Client: The target is an ATP synthase F1 complex delta/epsilon subunit N-terminal domain-containing protein from the Microgenomates group: MDTLQVRIVSPKGEVFKGEATAVSSRNSVGNFDILPQHANFVTLVRSEKIVVRLISGKAVEFKYDLAIVHAGLGKVDIYTDVPEEMTAK

The starting antibody Fv, numbered sequentially along its heavy (HC) and light (LC) chains, is: VH: QVQLQQSGAELVRPGASVTLSCKASGYSITDLIMHWVKQTPVHGLEWIGTIIPNIDYTAYNQKFKGKAILTAGKSSSTAYMELRSLTSEDSAVYYCTGIIGDSEYWGQGTLVTVSA VL: DVVMTQTPLSLPVSLGDQASISCRSSQSLVDSNGNIELHWYLQKPGQSPNLLIYKVSNRYSGVPDRFSGSGSGTDFTLKISRVEAEDLGVYFCSQARPMPLTFGGGTKLEIK

Predicted structure:
């Protein structure tokens, strides 16, 4: 079945890598789910749980003060712990 | 087999600007999270800022906002740092670093000397 | 900003000695996920810093097992069980969460 390749990357390296069926969290607009056929997008997640549903059926939860979630091409790259007042808009 | 090759030493006058480069080989810079670090005897190692070329993201240490400008040329696989309005306090060795997976790479450093 | 304080500033040793370097942070480095972004670097004379230990206790690729890291919260230690000539240089601790990234002031390991 279609899957997501999920990476969580801190400023100094990879925190998590795994194959998943979904990534779920909340941004300023509301709750969101990322599935394998999801369109490209980038969003900010502030102090909200990021739930990665593994292909095993296990869910793993992460939480960061600020994370940048980049979804596309069957990948979800999550960049953690970056300063907020940067040039990203 | 990643290498970060930095540009050569710079001797510059106060008030000028200089642009330092950091070329990645073995990987495209779109695969990296890149940091710039300043080293002086007085202040040791100081983080200047971060660029994530894949998502066109930059973040700066507040101390270096307005001093440093980070950019990247994705096709040339090269990161750049412009240092503006140079003073003697900007004399230092400047490193680029690159992170991919659990691997961390450092350039060889670029000496910048600001002299009247 | 998190202040990273290293002691000692200079550590003269004889080859074969055990060495211990302390790093203290001004606040806990434990994140909400239980991770600690505390790293150690060695800068040999004339070189850039090289990653030695990451996330408190994990040896980076190619680092000999005579190097070990430990600690939690605000107090961290790098130990070298038997110092060799190639170990000489300046050791830095660093933290990568919270931002900004900050470094300790360094500990120079040198032969007495």
């Amino acid at each position: 079945m279609d899957t997501l390749q999920v990476r969580i990357v801190s400023p100094k390296g990879e925190v998590f890598k795994g194959e998943a069926t979904a990534v779920s969290s909340r941004n300023s607009v509301g709750n969101f789910d990322i599935l394998p056929q999801h369109a490209n997008f980038v969003t900010l997640v502030r102090s909200e749980k990021i739930v990665v549903r593994l292909i095993s059926g296990k869910a793993v939860e992460f939480k960061y003060d600020l994370a940048i979630v980049h979804a596309g091409l069957g990948k979800v790259d999550i960049y953690t712990d970056v300063p907020e007042e940067m040039t990203a808009k | 087999q990643v290498q970060l090759q930095q540009s050569g030493a710079e001797l510059v006058r106060p008030g000028a600007s200089v642009t330092l480069s950091c070329k990645a080989s073995g990987y495209s810079i779109t695969d990296l999270i890149m940091h710039w670090v300043k080293q002086t005897p007085v202040h040791g190692l100081e983080w200047i800022g971060t660029i994530i070329p894949n998502i066109d993201y930059t973040a700066y240490n507040q101390k270096f906002k307005g001093k440093a400008i980070l950019t990247a040329g994705k096709s040339s696989s090269t990161a750049y740092m412009e240092l503006r309005s140079l003073t003697s306090e900007d004399s230092a060795v400047y490193y680029c670093t690159g992170i991919i997976g659990d691997s961390e790479y450092w350039g060889q450093g670029t000496l910048v000397t600001v002299s009247a | 900003d998190v202040v990273m304080t290293q002691t000692p500033l200079s550590l003269p040793v004889s080859l074969g000695d055990q060495a211990s370097i302390s790093c203290r942070s001004s606040q806990s480095l434990v994140d909400s996920n239980g991770n600690i972004e505390l790293h150690w670097y060695l800068q040999k004379p004339g070189q850039s810093p090289n990653l030695l230990i990451y996330k408190v206790s994990n040896r980076y690729s190619g680092v000999p097992d005579r190097f070990s890291g430990s600690g939690s919260g605000t107090d961290f230690t790098l130990k070298i069980s038997r110092v060799e000539a190639e170990d000489l240089g300046v050791y830095f601790c660093s933290q990568a969460r919270p931002m900004p990234l900050t470094f300790g002031g360094g500990t120079k390991l040198e032969i007495k």

Consultant: All structures and binding outcomes here are computed predictions, not measurements.

Client: LC Asn33 rests against target Phe62 and Tyr64 and hydrogen-bonds to the Lys63 backbone. Any binding penalty from LC p.Asn33Lys?

Consultant: None is predicted, and no bonus either. Lysine only grazes target Lys63 and Tyr64, suggesting that the asparagine's contacts are dispensable here. The starting design remains our template, the best so far.

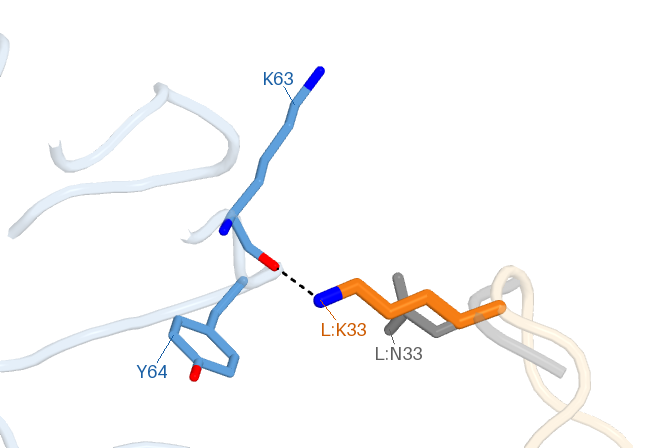
LC p.Asn33Lys beside target Lys63 and Tyr64 (blue), with the old side chain gray, the new one orange and the old binder overlaid on the new pose. In every panel, a dashed line is a polar contact in that particular model; the description keeps to bonds found in a majority of the models.

Client: HC Asn54 hydrogen-bonds to target Tyr79. Does HC p.Asn54Tyr bring about stronger binding than the template's?

Consultant: No, predicted binding weakens. The tyrosine cannot be placed reliably, so a poor fit for its rigid ring is only a guess.

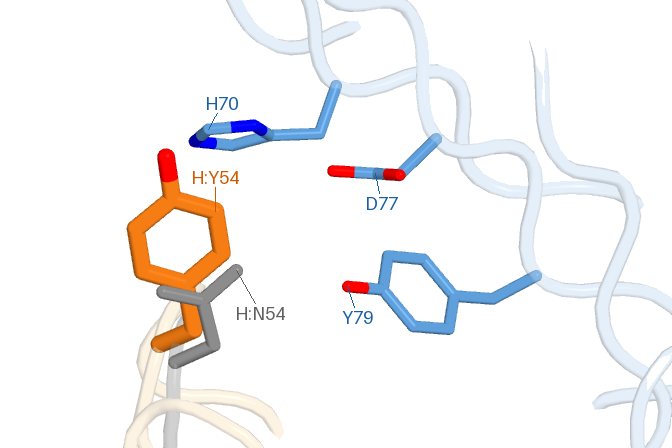
HC p.Asn54Tyr with target His70, Asp77 and Tyr79.

Client: LC Arg97 forms salt bridges with target Asp65 and Asp81. What would you expect LC p.Arg97His to do to binding?

Consultant: Probably nothing, so the template stays. Histidine gives up the salt bridges but touches and hydrogen-bonds to target Asp81, which may be compensation enough.

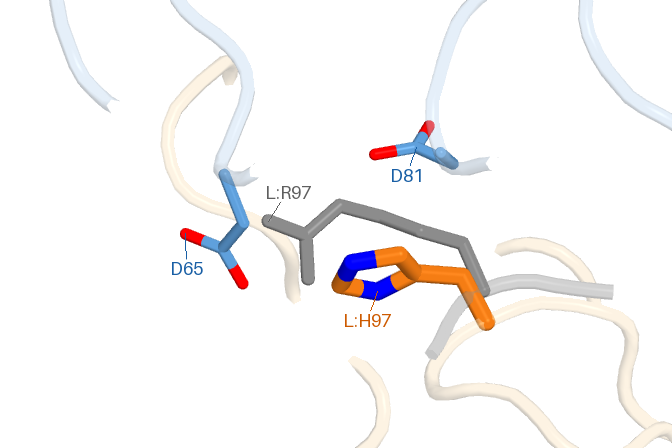
LC p.Arg97His with target Asp65 and Asp81.

Client: LC Met99 lies against target Pro11 and Pro83. Is the design a worse binder after LC p.Met99Phe?

Consultant: No, it is predicted to bind better and becomes the template. Phenylalanine sits on target Pro83, and the pose shifts, bringing HC Ile33 against target Ser10, Pro11 and Val82 at the cost of some hydrogen bonds. Aromatic rings stack well on proline, which may explain the gain.

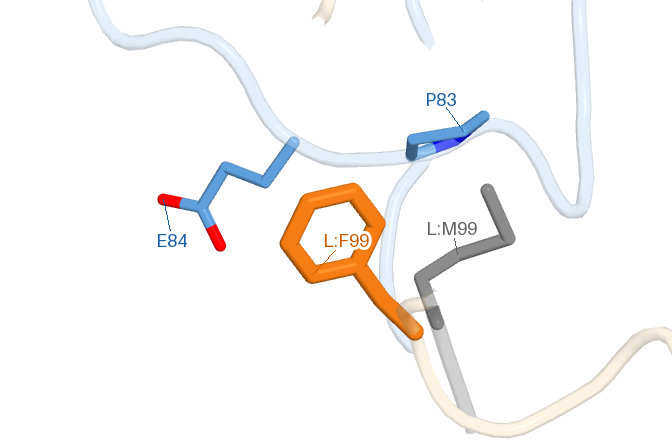
LC p.Met99Phe with target Pro83 and Glu84, the old binder overlaid on the new pose.

Client: HC Tyr57 contacts target Ile68 and Glu85 and hydrogen-bonds to the backbone of Pro83 and Glu85. Any penalty from HC p.Tyr57Arg?

Consultant: None; the prediction is a large bonus, and this becomes the template. Arginine lies along target Met86 and Lys89 and hydrogen-bonds to the Met86 backbone. HC Thr50 and Ile52 also gain contact with that methionine, while some packing on target Pro83 goes. A long, flexible side chain tipped with hydrogen-bond donors seems to suit this short helix.

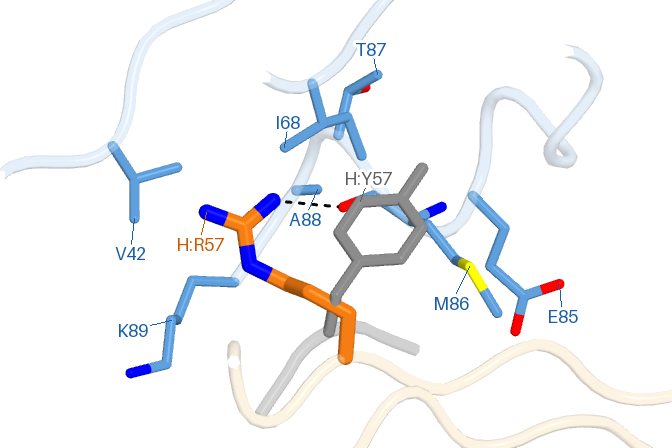
HC p.Tyr57Arg with target Ile68, Glu85, Met86 and Lys89.

Client: HC Asn54 now hydrogen-bonds to target His70, Asp77 and Tyr79. Does HC p.Asn54Lys strengthen binding?

Consultant: No; modelled binding matches the template, which keeps asparagine. Lysine touches target His70 and forms a salt bridge with Asp77, but the lost hydrogen bonds and the nearby positive charge of target Arg7 probably cancel that benefit.

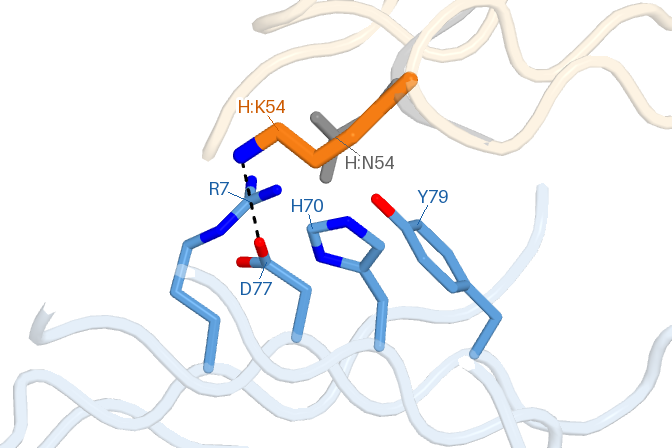
HC p.Asn54Lys with target Arg7, His70, Asp77 and Tyr79.

Client: HC His35 sits against target Pro11 and hydrogen-bonds to its backbone. What effect, if any, do you expect from HC p.His35Tyr?

Consultant: I expect weaker binding. Tyrosine hydrogen-bonds to target Lys12 instead, and HC Ile33 and LC Phe99 lose touch with target Pro11, although HC Ile99 reaches it. The larger ring likely disturbs the fit around that proline.

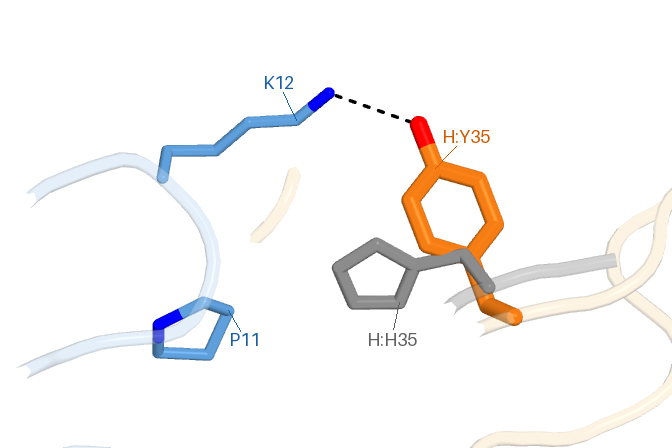
HC p.His35Tyr with target Pro11 and Lys12.

Client: HC Arg57 holds target Met86 and Lys89, LC Ala96 touches target Lys12, LC Arg97 meets target Asp81, and LC Phe99 covers target Pro11, Val82 and Pro83. Is binding worse after HC p.Arg57Met with LC p.Ala96Thr, p.Arg97Phe and p.Phe99Met?

Consultant: Yes, it is predicted to be worse. HC Met57 keeps the packing and adds target Ile68 but lacks the backbone hydrogen bond, and LC Met99 retains only target Pro83. LC Thr96 and Phe97 keep their predecessors' partners. The losses are plausible causes, though no single mutation can be blamed.

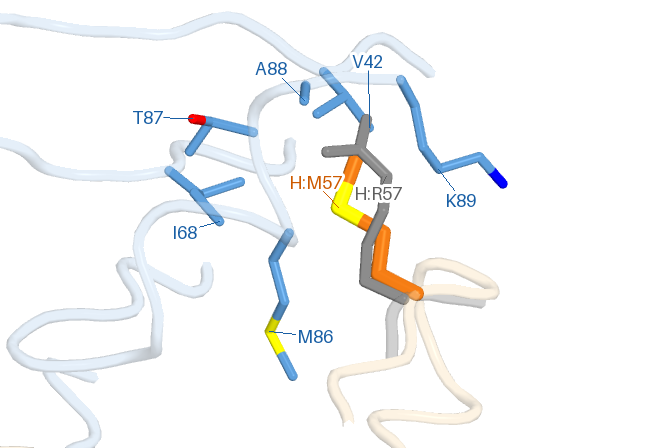
HC p.Arg57Met with target Ile68, Met86 and Lys89.

Client: HC Ala59 nestles against target Pro83, Glu85 and Met86. Any binding penalty from HC p.Ala59Tyr?

Consultant: Yes, a large predicted penalty. Tyrosine still touches target Pro83 and Met86, but target Glu85 loses its contact here, its hydrogen bond to the HC Tyr60 backbone and its salt bridge with HC Lys65. The ring probably wedges the helix away.

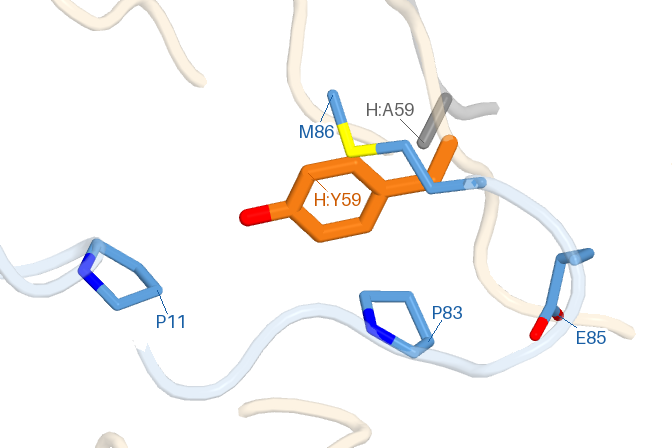
HC p.Ala59Tyr with target Pro11, Pro83, Glu85 and Met86.

Client: HC Arg57 runs along target Met86 and Lys89, bonding to the Met86 backbone. Does HC p.Arg57Val give stronger binding than the template?

Consultant: No, computed binding weakens. Valine touches the same residues, but its side chain cannot hydrogen-bond, and HC Asn54 loses its bond to target His70. Nonpolar contact alone appears insufficient to replace arginine.

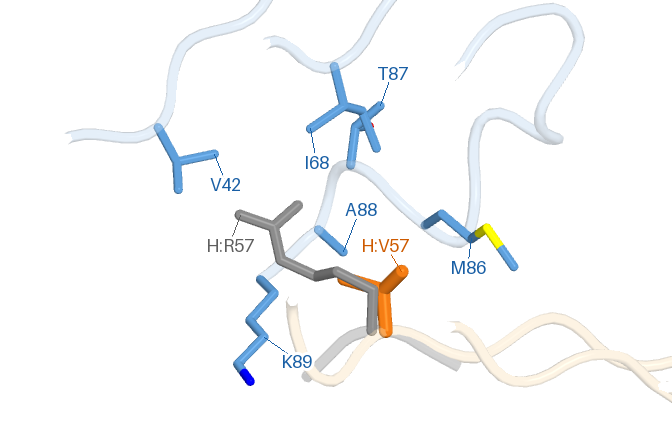
HC p.Arg57Val with target Ile68, Met86 and Lys89.

Client: Given those same arginine contacts, what would you expect of HC p.Arg57Gly?

Consultant: I would expect far weaker binding. Glycine hardly reaches target Met86, and a new contact between HC Asp56 and target Lys89 does not make up for it. Losing the packing as well as the hydrogen bond likely explains why it fares worse than valine.

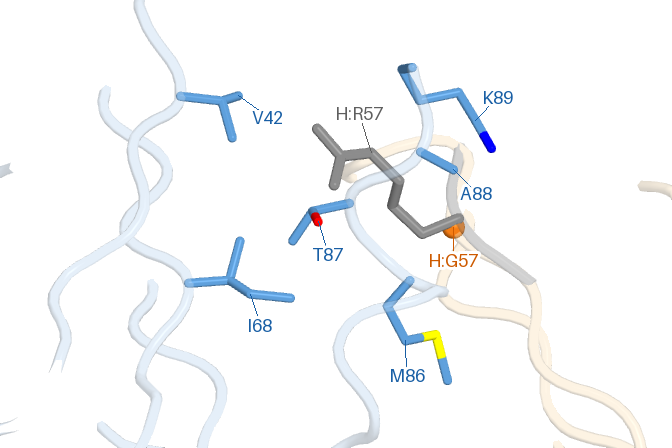
HC p.Arg57Gly with target Ile68, Met86 and Lys89.

Client: HC Asn54 bonds to target His70, Asp77 and Tyr79, HC Asp56 has no stable partner, HC Glu104 pairs with target Lys12, and LC Phe99 covers target Pro11, Val82 and Pro83. Is the design a worse binder after HC p.Asn54Glu, p.Asp56Glu and p.Glu104Asp with LC p.Phe99Gly?

Consultant: Yes, it is predicted to bind far worse. HC Glu54 merely rests on target His70, while HC Glu56, HC Asp104 and LC Gly99 make no lasting contact. Hydrogen bonds, a salt bridge and aromatic packing vanish together, so their shares of the damage are unknown.

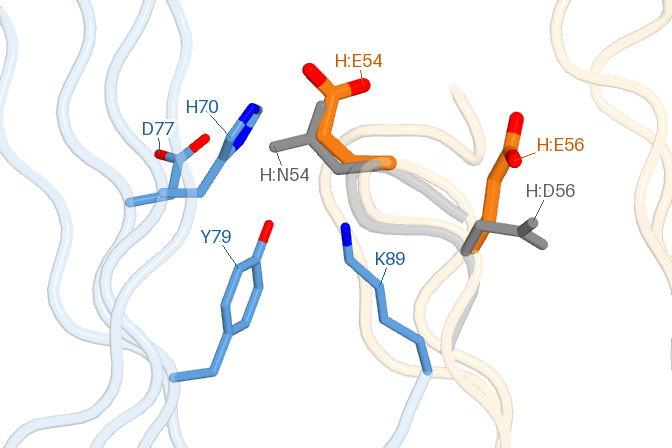
HC p.Asn54Glu and p.Asp56Glu with target His70, Asp77, Tyr79 and Lys89.

Client: Any penalty from HC p.Arg57Phe, which replaces the arginine lying against target Met86 and Lys89?

Consultant: Yes, a large one is predicted. The phenylalanine's placement is too uncertain for contacts to explain it, though tyrosine's poor showing against arginine also suggests that aromatic rings suit this position badly.

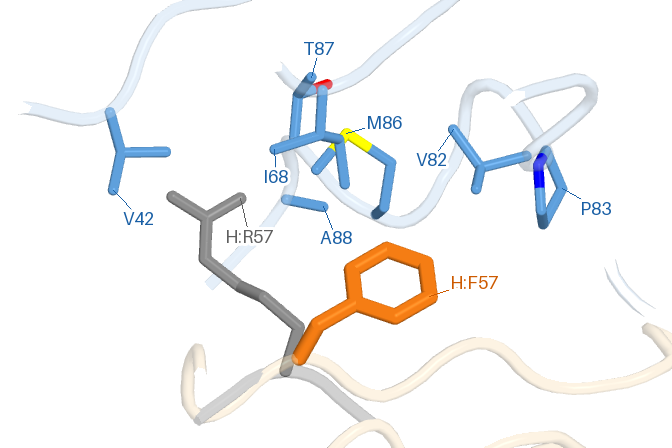
HC p.Arg57Phe with target Ile68, Pro83 and Met86.

Client: HC Ile33 touches target Val9, Pro11 and Tyr79; HC Ala59, target Pro83, Glu85 and Met86; HC Ile99, target Lys12 and Gly13; and LC Arg97, target Asp81. Do HC p.Ile33Val, p.Ala59Val and p.Ile99Thr with LC p.Arg97Asn strengthen binding?

Consultant: No, modelled binding weakens. HC Val33 misses target Val9, while the other new residues keep the old partners. Target Glu85 loses its links to HC Tyr60 and Lys65, and LC Phe99 leaves target Val82. The Glu85 losses echo HC p.Ala59Tyr, hinting at crowding, but this design does not isolate the cause.

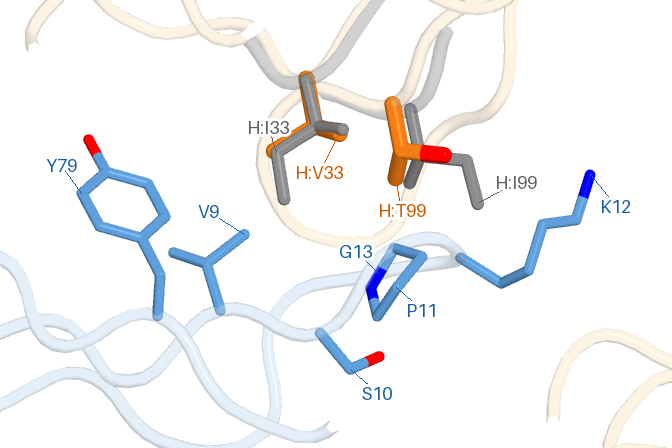
HC p.Ile33Val and p.Ile99Thr with target Val9, Pro11, Lys12, Gly13 and Tyr79.

Client: HC Asp31 forms a salt bridge with target Lys75. What should HC p.Asp31Lys do to binding?

Consultant: Weaken it, by prediction. The new residue's backbone hydrogen-bonds to target Arg7, but its positive charge sits near target Lys75, probably turning attraction into repulsion.

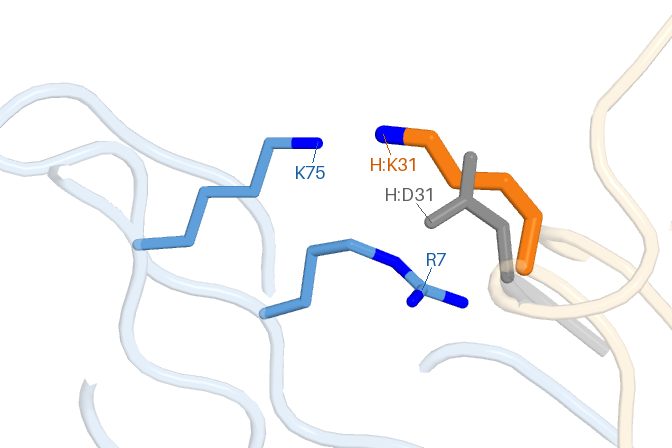
HC p.Asp31Lys with target Arg7 and Lys75.

Client: LC Ala96 touches target Lys12, LC Glu37 just brushes it, and HC Ile100 and LC Pro98 have no consistent target contact. Is binding worse after HC p.Ile100Phe with LC p.Glu37Gln, p.Ala96Tyr and p.Pro98Lys?

Consultant: No, it is predicted to be better, and all four mutations carry forward. LC Tyr96 spans target Pro11 and Lys12, LC Gln37 skims target Ser10 and Lys12, and HC Phe100 and LC Lys98 find no steady partner. LC Asp31 and Ser32 gain contacts with target Asp81, and the serine also with target Tyr64, while HC Ile33 and LC Arg97 lose some packing. The tyrosine's broader coverage may help, but the credit belongs to the set.

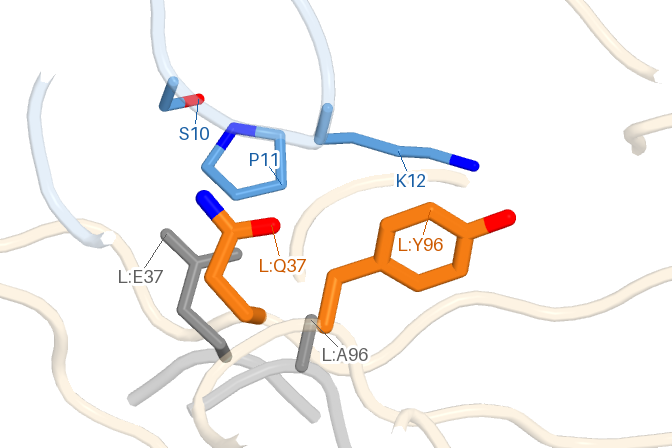
LC p.Ala96Tyr and p.Glu37Gln with target Ser10, Pro11 and Lys12.

Client: Which design is best overall?

Consultant: That one, with a confidently modelled interface and far better predicted binding than the start. It carries HC p.Tyr57Arg and p.Ile100Phe, plus LC p.Glu37Gln, p.Ala96Tyr, p.Pro98Lys and p.Met99Phe: VH: QVQLQQSGAELVRPGASVTLSCKASGYSITDLIMHWVKQTPVHGLEWIGTIIPNIDRTAYNQKFKGKAILTAGKSSSTAYMELRSLTSEDSAVYYCTGIFGDSEYWGQGTLVTVSA VL: DVVMTQTPLSLPVSLGDQASISCRSSQSLVDSNGNIQLHWYLQKPGQSPNLLIYKVSNRYSGVPDRFSGSGSGTDFTLKISRVEAEDLGVYFCSQYRKFPLTFGGGTKLEIK

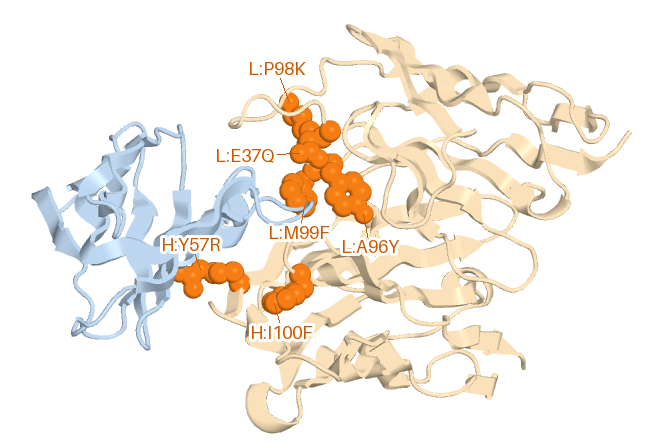
The final complex, with the target pale blue, the binder pale orange and side chains that differ from the start as orange spheres.

Client: What does this target want from a binder?

Consultant: The predictions most clearly favor arginine at HC 57, combining reach with a hydrogen bond to the target Met86 backbone, and phenylalanine at LC 99 against target Pro83. They favor keeping small alanine at HC 59 beside the helix, an acid at HC 31 facing target Lys75, and a polar donor, asparagine or lysine, at HC 54 near target Asp77.

The target's Pro11–Lys12 loop is held by HC His35, HC Glu104 and LC Tyr96, although the last two change only in combined designs. LC 33 and 97 appear more tolerant.

The predictions argue against aromatic or short side chains at HC 57, tyrosine at HC 35, 54 or 59, and positive charge at HC 31.